# Fitting a minibinder to a YhgA-like putative transposase

The surface covered by this binder is mostly helical, a mix of hydrophobic and charged side chains edged by loops and a little strand. It belongs to a YhgA-like putative transposase from Bacillota, and the sequence used may be just one domain of that protein.

Target sequence: MGEKDITEKILEDHNDVFADIINGLVFAGEQKILAESLENTAVHSQYKADDEKVHELERDIAKYWKDGEVELAICGIENQSSVEKYMPFRVMEYDGTAYRSQLQKSRKEILPVMTIVLYYGTEHHWYAKKNIKALMKIPDGMEKYINDYKIQIFEVAWLTEEEIERFQSDFRIVANFFAQKRKNKACK

Starting minibinder, 63 residues: MSKEQKEMFEILLEESKKHEFSGAVLYFFIKYIEGNEKMTKEEFEEDLENLIEVNKEFKKEKQ

This is the structural model for those sequences.
Amino acid sequence: MGEKDITEKILEDHNDVFADIINGLVFAGEQKILAESLENTAVHSQYKADDEKVHELERDIAKYWKDGEVELAICGIENQSSVEKYMPFRVMEYDGTAYRSQLQKSRKEILPVMTIVLYYGTEHHWYAKKNIKALMKIPDGMEKYINDYKIQIFEVAWLTEEEIERFQSDFRIVANFFAQKRKNKACK
Amino acid sequence: MSKEQKEMFEILLEESKKHEFSGAVLYFFIKYIEGNEKMTKEEFEEDLENLIEVNKEFKKEKQ
């Protein structure tokens, strides 16, 4: 009962906050994405549904960004409380799944997929490598034939006051909480 | 999800209603707890108290 009520509350606000995070971080506060322009994707819902008791509170981590009936992109947000060494491989898999889903649907055009990672740690910066080639040993002569994959990490606790002010939603409260927690631990 | 995390979520839900957390605040704090499996109850309580204070400060600024 209580978990269902919370899921409904989160879903009511989810598009507003999702749009706000992208606008604030990627578009420097410009209001490019409107909450009503976002539509959930089935791919991430299906992928998450089987494993977690609280999974219903986060049904979709990727959304279509639309302009009327025109689809522009798929945007994903990945939340991380701690540094994940192999995060670039995880993001590559998520993006690859989103691309494969589009190919399976006989689409007229393939939409670009953008995934950003929000890091909430306060003890240290994200210290792991942010691309897959940095996480492997490549035999001599193969470097130029092995493709890379780079990810975007936003360290929420280290956002500046100006960056936090770009948010229009209550994500500002979240960002301020982590920034204050970081500063409090630094003072000790 | 561990037993300790379930208890933390139940406390968070109660405080969320009392302090009128938006879906945004609630969602991200849930994700924060989920990702921090080693969080002690003491750490959770301190963080929640601080979150409540930040939430209260922002509500005052919006008056």

All structures and outcomes here were computed, with each verdict coming from a predicted interface rather than a lab measurement. Each mutant carried two replacements and was compared with the parent sequence, meaning the best design up to that point. Replacements always refer to the binder, and target residues are identified as such.

## 1. F9L and D47K

F9, in the binder's first helix, had no consistent target contact. D47, in the third, lay against target F177 and formed a salt bridge with target K181. The mutant ranked far worse and could not be placed with confidence. Putting a lysine opposite another lysine plausibly traded attraction for repulsion, though F9L may have contributed.

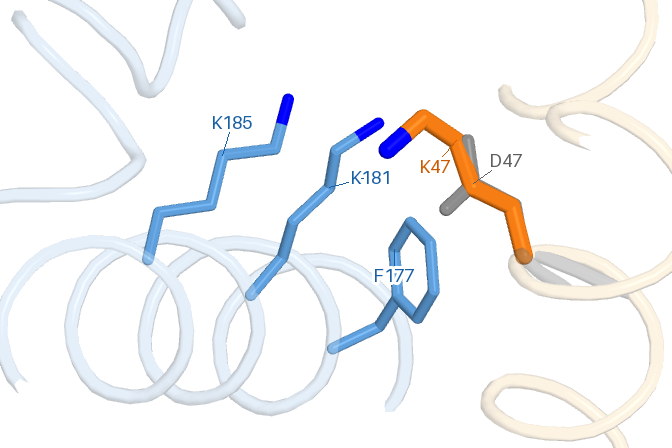
D47K overlaid on the parent's pose near target F177, K181 and K185, with the old side chain gray, the new one orange and target residues blue. These views use one predicted model apiece and draw its polar contacts as dashes; the text goes by what most predictions agree on, which may be fewer bonds.

## 2. F21L and D47S

The loop residue F21 made a backbone hydrogen bond to target K9, while D47 paired with target K181. The modelled interface deteriorated. L21 held no lasting contact, S47 offered K181 only a hydrogen bond, and the binder shifted. A neutral serine may have been a poor substitute for the charge pair.

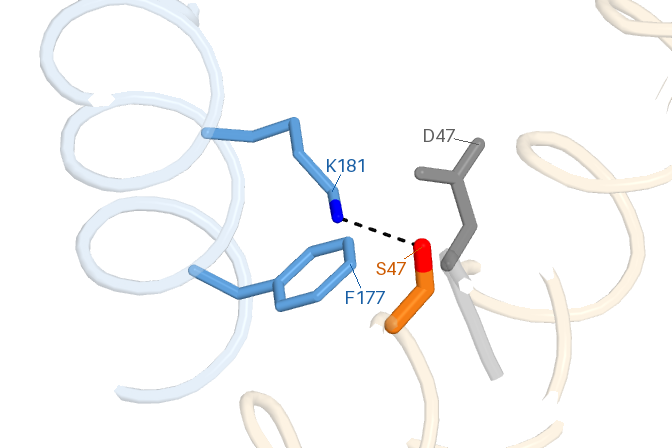
D47S beside target F177 and K181.

## 3. A24L and N55Y

A24, in the second helix, touched target V17 and D170, and N55, in the third, touched target I173. This mutant was expected to be a weaker binder. L24 added contacts with target D13 and F171, while Y55 still met only I173. Binder Y32 lost its backbone hydrogen bond to target S81, so accommodating the extra bulk may have had costs elsewhere.

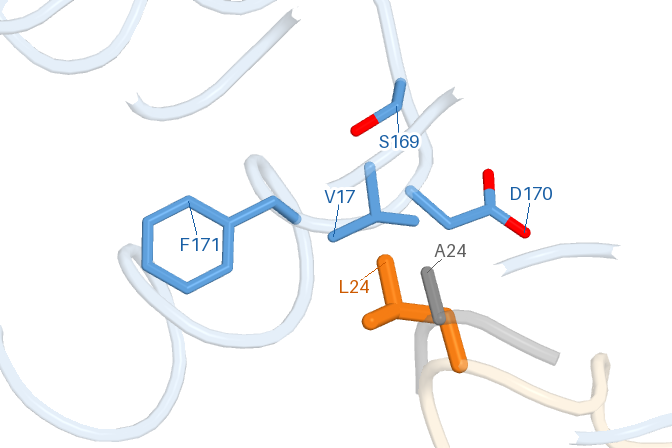
A24L among target V17, S169, D170 and F171.

## 4. N36Y and V54T

N36, in a loop, grazed target S81, and V54, in the third helix, rested on target I173. The pair ranked worse. Y36 found no regular partner, and T54 stayed on I173. Threonine's hydroxyl probably suited that hydrophobic neighbour less well than valine's methyl.

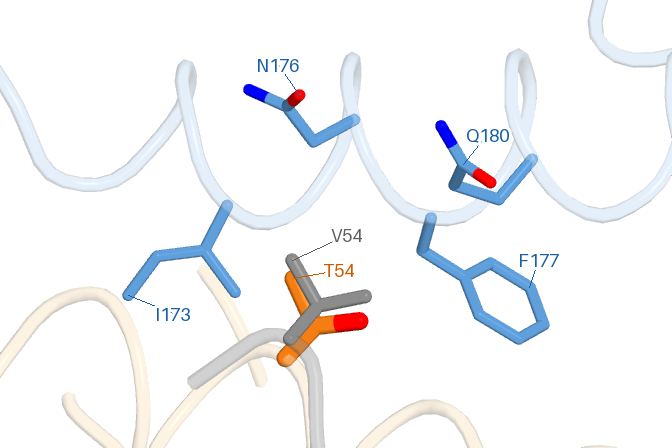
V54T with target I173, N176, F177 and Q180.

## 5. F29M and L51Y

F29 and L51 both leaned on target F177, from the second and third helices respectively. The modelled interface deteriorated sharply. Both new residues still reached F177, and Y51 also met target I173, but binder V25 lost its hold on I173. The original hydrophobic pair may simply have fitted this patch more closely.

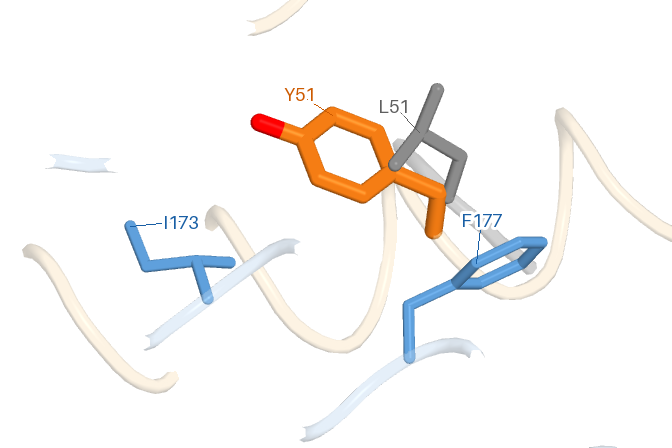
L51Y next to target I173 and F177.

## 6. F21D and Y27N

F21 bonded to target K9 through its backbone. Y27, in the second helix, covered target I10 and hydrogen-bonded to target N79. The result ranked far worse, with no reliable binding position. Exchanging two aromatic rings for small polar groups likely removed packing, either against the target or within the binder.

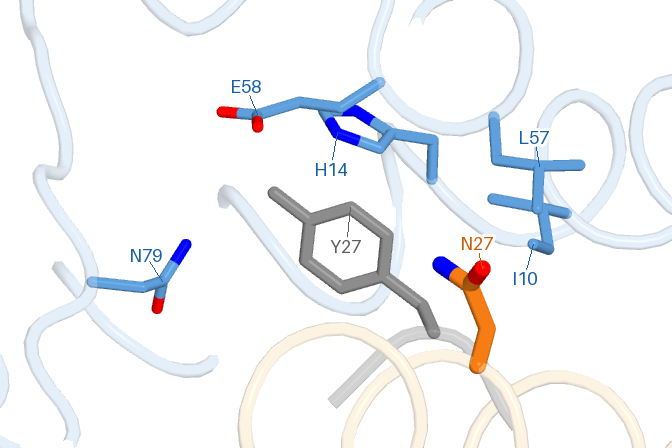
Y27N overlaid on the parent's pose near target I10, H14, L57, E58 and N79.

## 7. E14K and G35A

E14, in the first helix, had no persistent target contact, and G35, at the end of the second, brushed target S81 and S82. A much weaker binder was predicted. K14 remained unengaged and A35 skimmed S81, while the backbone hydrogen bonds to target K9 and S81 disappeared. The contacts at the replaced positions did not explain so large a drop.

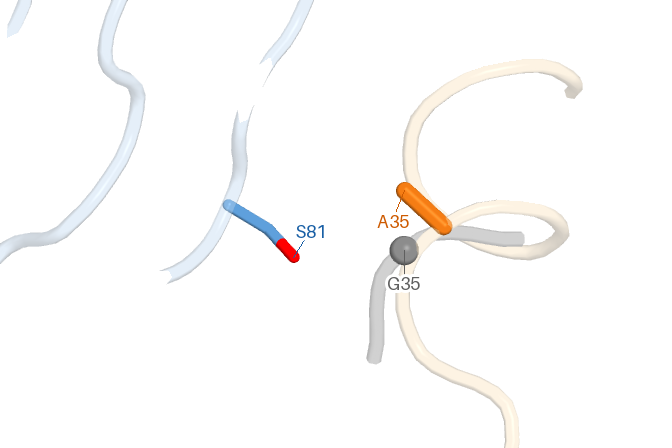
G35A beside target S81.

## 8. F28M and D47Y

F28, in the second helix, sat in a pocket lined by target V17, I21, N79, Y120, F171 and V174. D47 supplied the salt bridge to target K181. This mutant ranked far worse, and its placement was uncertain. Removing the acid at 47 had again accompanied a decline, although the altered pocket residue could also have mattered.

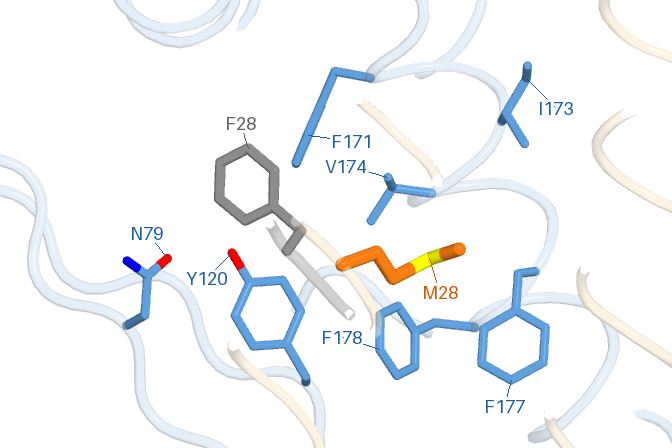
F28M overlaid on the parent's pose among target N79, Y120, F171, I173, V174, F177 and F178.

## 9. E57Y and F58L

Late in the third helix, E57 just reached target Q180, and F58 lay against target R172 and I173. The modelled interface was essentially unchanged, so the parent sequence stayed. Y57 made no sustained contact, while L58 touched target I173 and N176. A smaller hydrophobic residue seemed adequate at 58.

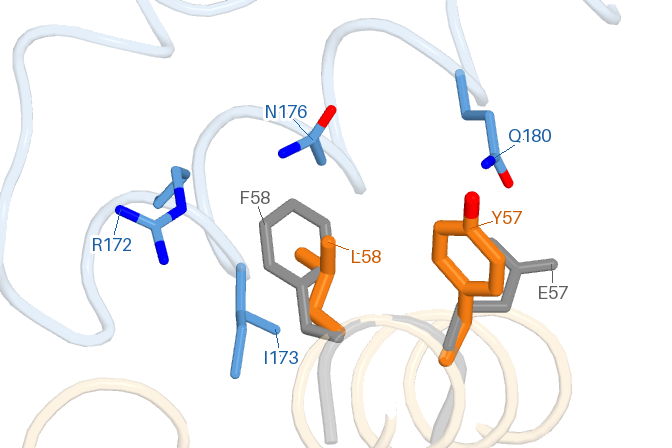
F58L and E57Y with target R172, I173, N176 and Q180.

## 10. I30K and Y32V

In the second helix, I30 lightly touched target I6 and I10. Y32 rested on target F178 and hydrogen-bonded to target K181 and, through its backbone, S81. The mutant was expected to bind more weakly. K30 gained salt bridges to target E3 and E56, but V32 kept only F178, and binder F28 lost part of its pocket. The new charge pairs apparently could not offset those losses.

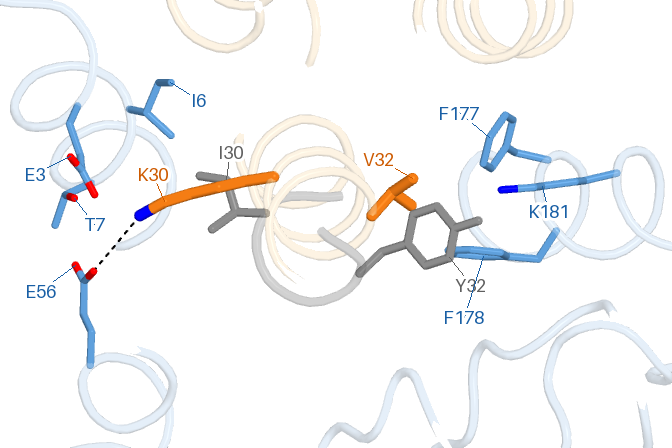
Y32V and I30K with target E3, I6, T7, E56, F177, F178 and K181.

## 11. Y27V and F58L

Y27 engaged target I10 and N79, and F58 met target R172 and I173. Together the replacements ranked worse. V27 retained I10 but lost the hydrogen bond to N79, while L58 kept both partners and added target N176. Since F58L had been tolerated in mutant 9, shrinking Y27 was the likelier cause.

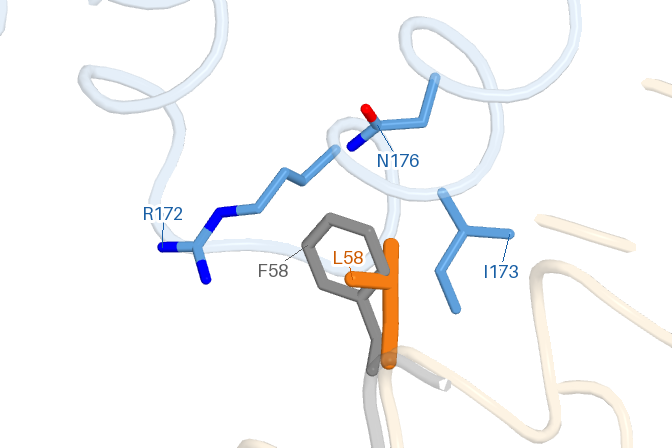
F58L against target R172, I173 and N176.

## 12. A24I and G35A

A24 contacted target V17 and D170, while G35 lay at the fringe near target S81 and S82. The ranking held about level, and neither replacement was kept. I24 had the same partners as alanine, and A35 grazed S81. Both seemed tolerable, which cast suspicion on E14K in mutant 7.

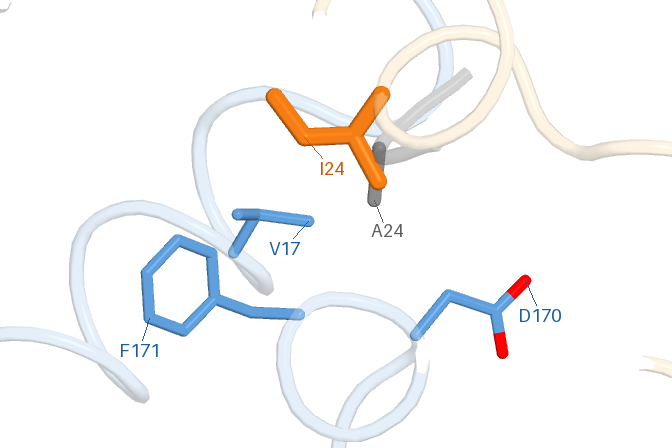
A24I near target V17, D170 and F171.

## 13. F28I and Y32M

F28 occupied the pocket around target Y120 and V174, and Y32 spanned target S81, F178 and K181. The modelled interface deteriorated. I28 touched only target Y120, V174 and F178, and M32 lay on target F177 and F178 without tyrosine's hydrogen bonds. Both hydrophobic substitutes may have given up contacts without enough in return.

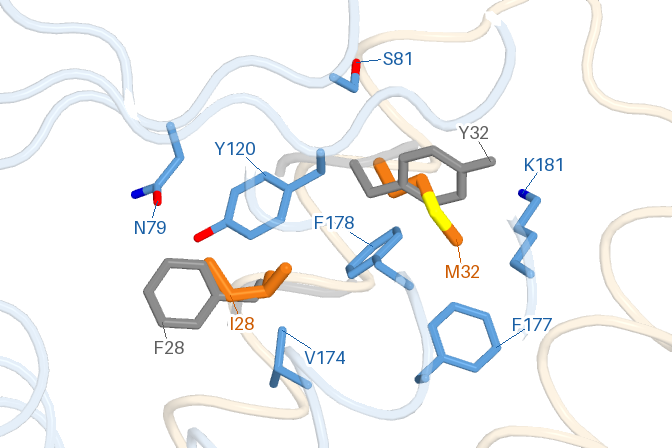
F28I and Y32M among target N79, S81, Y120, V174, F177, F178 and K181.

## 14. F28Q and V54F

F28 filled the pocket beside target Y120, and V54 touched only target I173. This mutant was expected to be a stronger binder and became the parent sequence. Q28 touched fewer residues, just target Y120 and V174, but hydrogen-bonded to Y120. F54 spread across target N176, F177 and Q180. Glutamine's amide could satisfy the tyrosine in a way methionine and isoleucine could not, and the larger ring at 54 covered more of the target helix. Either or both may have driven the gain.

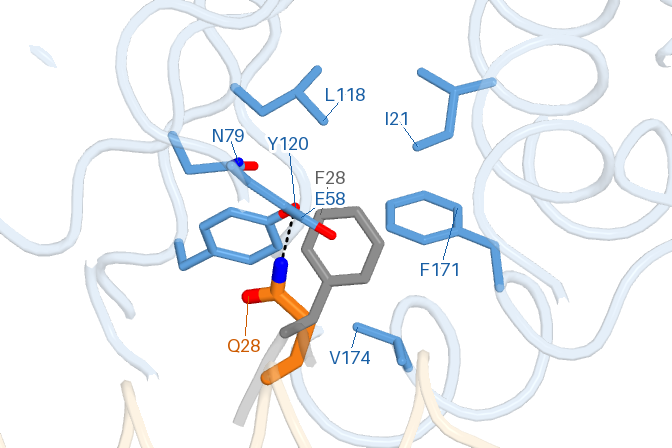
F28Q with target I21, E58, N79, L118, Y120, F171 and V174.

## 15. D47K and N55Y

In the new parent sequence, D47 still met target F177 and K181, and N55 touched target I173. The mutant ranked far worse and yielded no dependable model of the complex. This echoed mutant 1 and again suggested repulsion from K181, though N55Y had also appeared in an earlier decline.

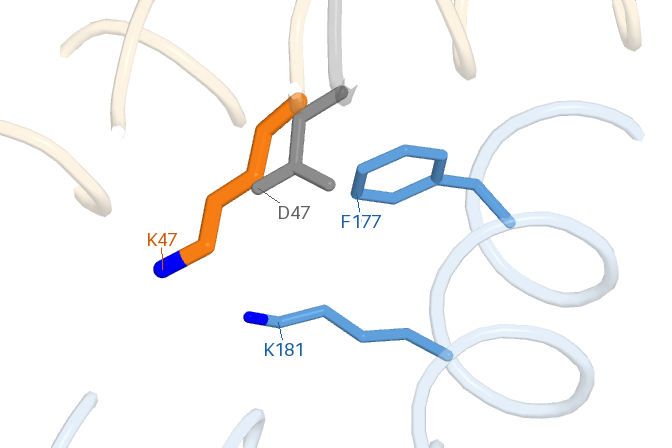
D47K near target F177 and K181.

## 16. S22A and A24I

S22, in the loop before the second helix, touched and hydrogen-bonded to target D170. A24 now contacted only target V17. The modelled interface improved, and both replacements were kept. A22 stayed against D170 without the hydrogen bond, I24 reached target V17, D170 and F171, and binder V25 also met D170. Closer packing may have outweighed the lost bond. Because A24I had brought no gain in mutant 12, its value may have depended on S22A or the new parent sequence.

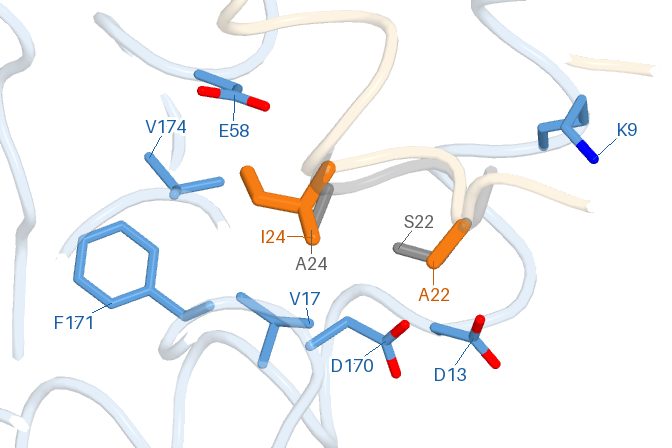
A24I and S22A with target K9, D13, V17, E58, D170, F171 and V174.

## What the predictions favor against this target

Mutant 16 was the best design overall, carrying S22A, A24I, F28Q and V54F. It ranked far better than the start, and its interface was predicted with confidence.

Final sequence: MSKEQKEMFEILLEESKKHEFAGIVLYQFIKYIEGNEKMTKEEFEEDLENLIEFNKEFKKEKQ

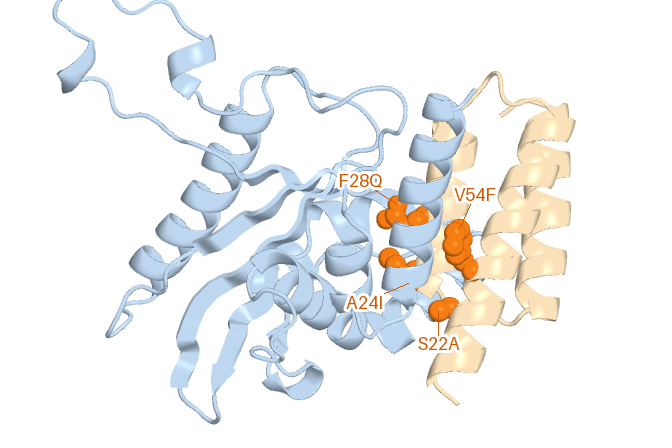
The final complex, with the target pale blue, the binder pale orange and side chains that differ from the start shown as orange spheres.

The predictions favored hydrophobic cover for the target helix bearing I173, F177 and F178, supplied by binder V25, F29, Y32, L51, F54 and a hydrophobic residue at 58. They also favored an acid at binder position 47 facing target K181, as every mutant without it ranked worse. Nearby in the final model, binder E43 paired with K181 too, and binder E61 with target R172.

Along the binder's second helix and the loop before it, the preferred combination was a small A22 against target D170, a branched I24 against target V17 and F171, the large Y27 over target I10, and a hydrogen-bonding Q28 facing target Y120.

The models argued against a positive charge at binder position 47, small residues at 27, giving up the tyrosine at 32, threonine at 54, and changing F29 and L51 together. Because replacements came in pairs, these single-position preferences remain inferences.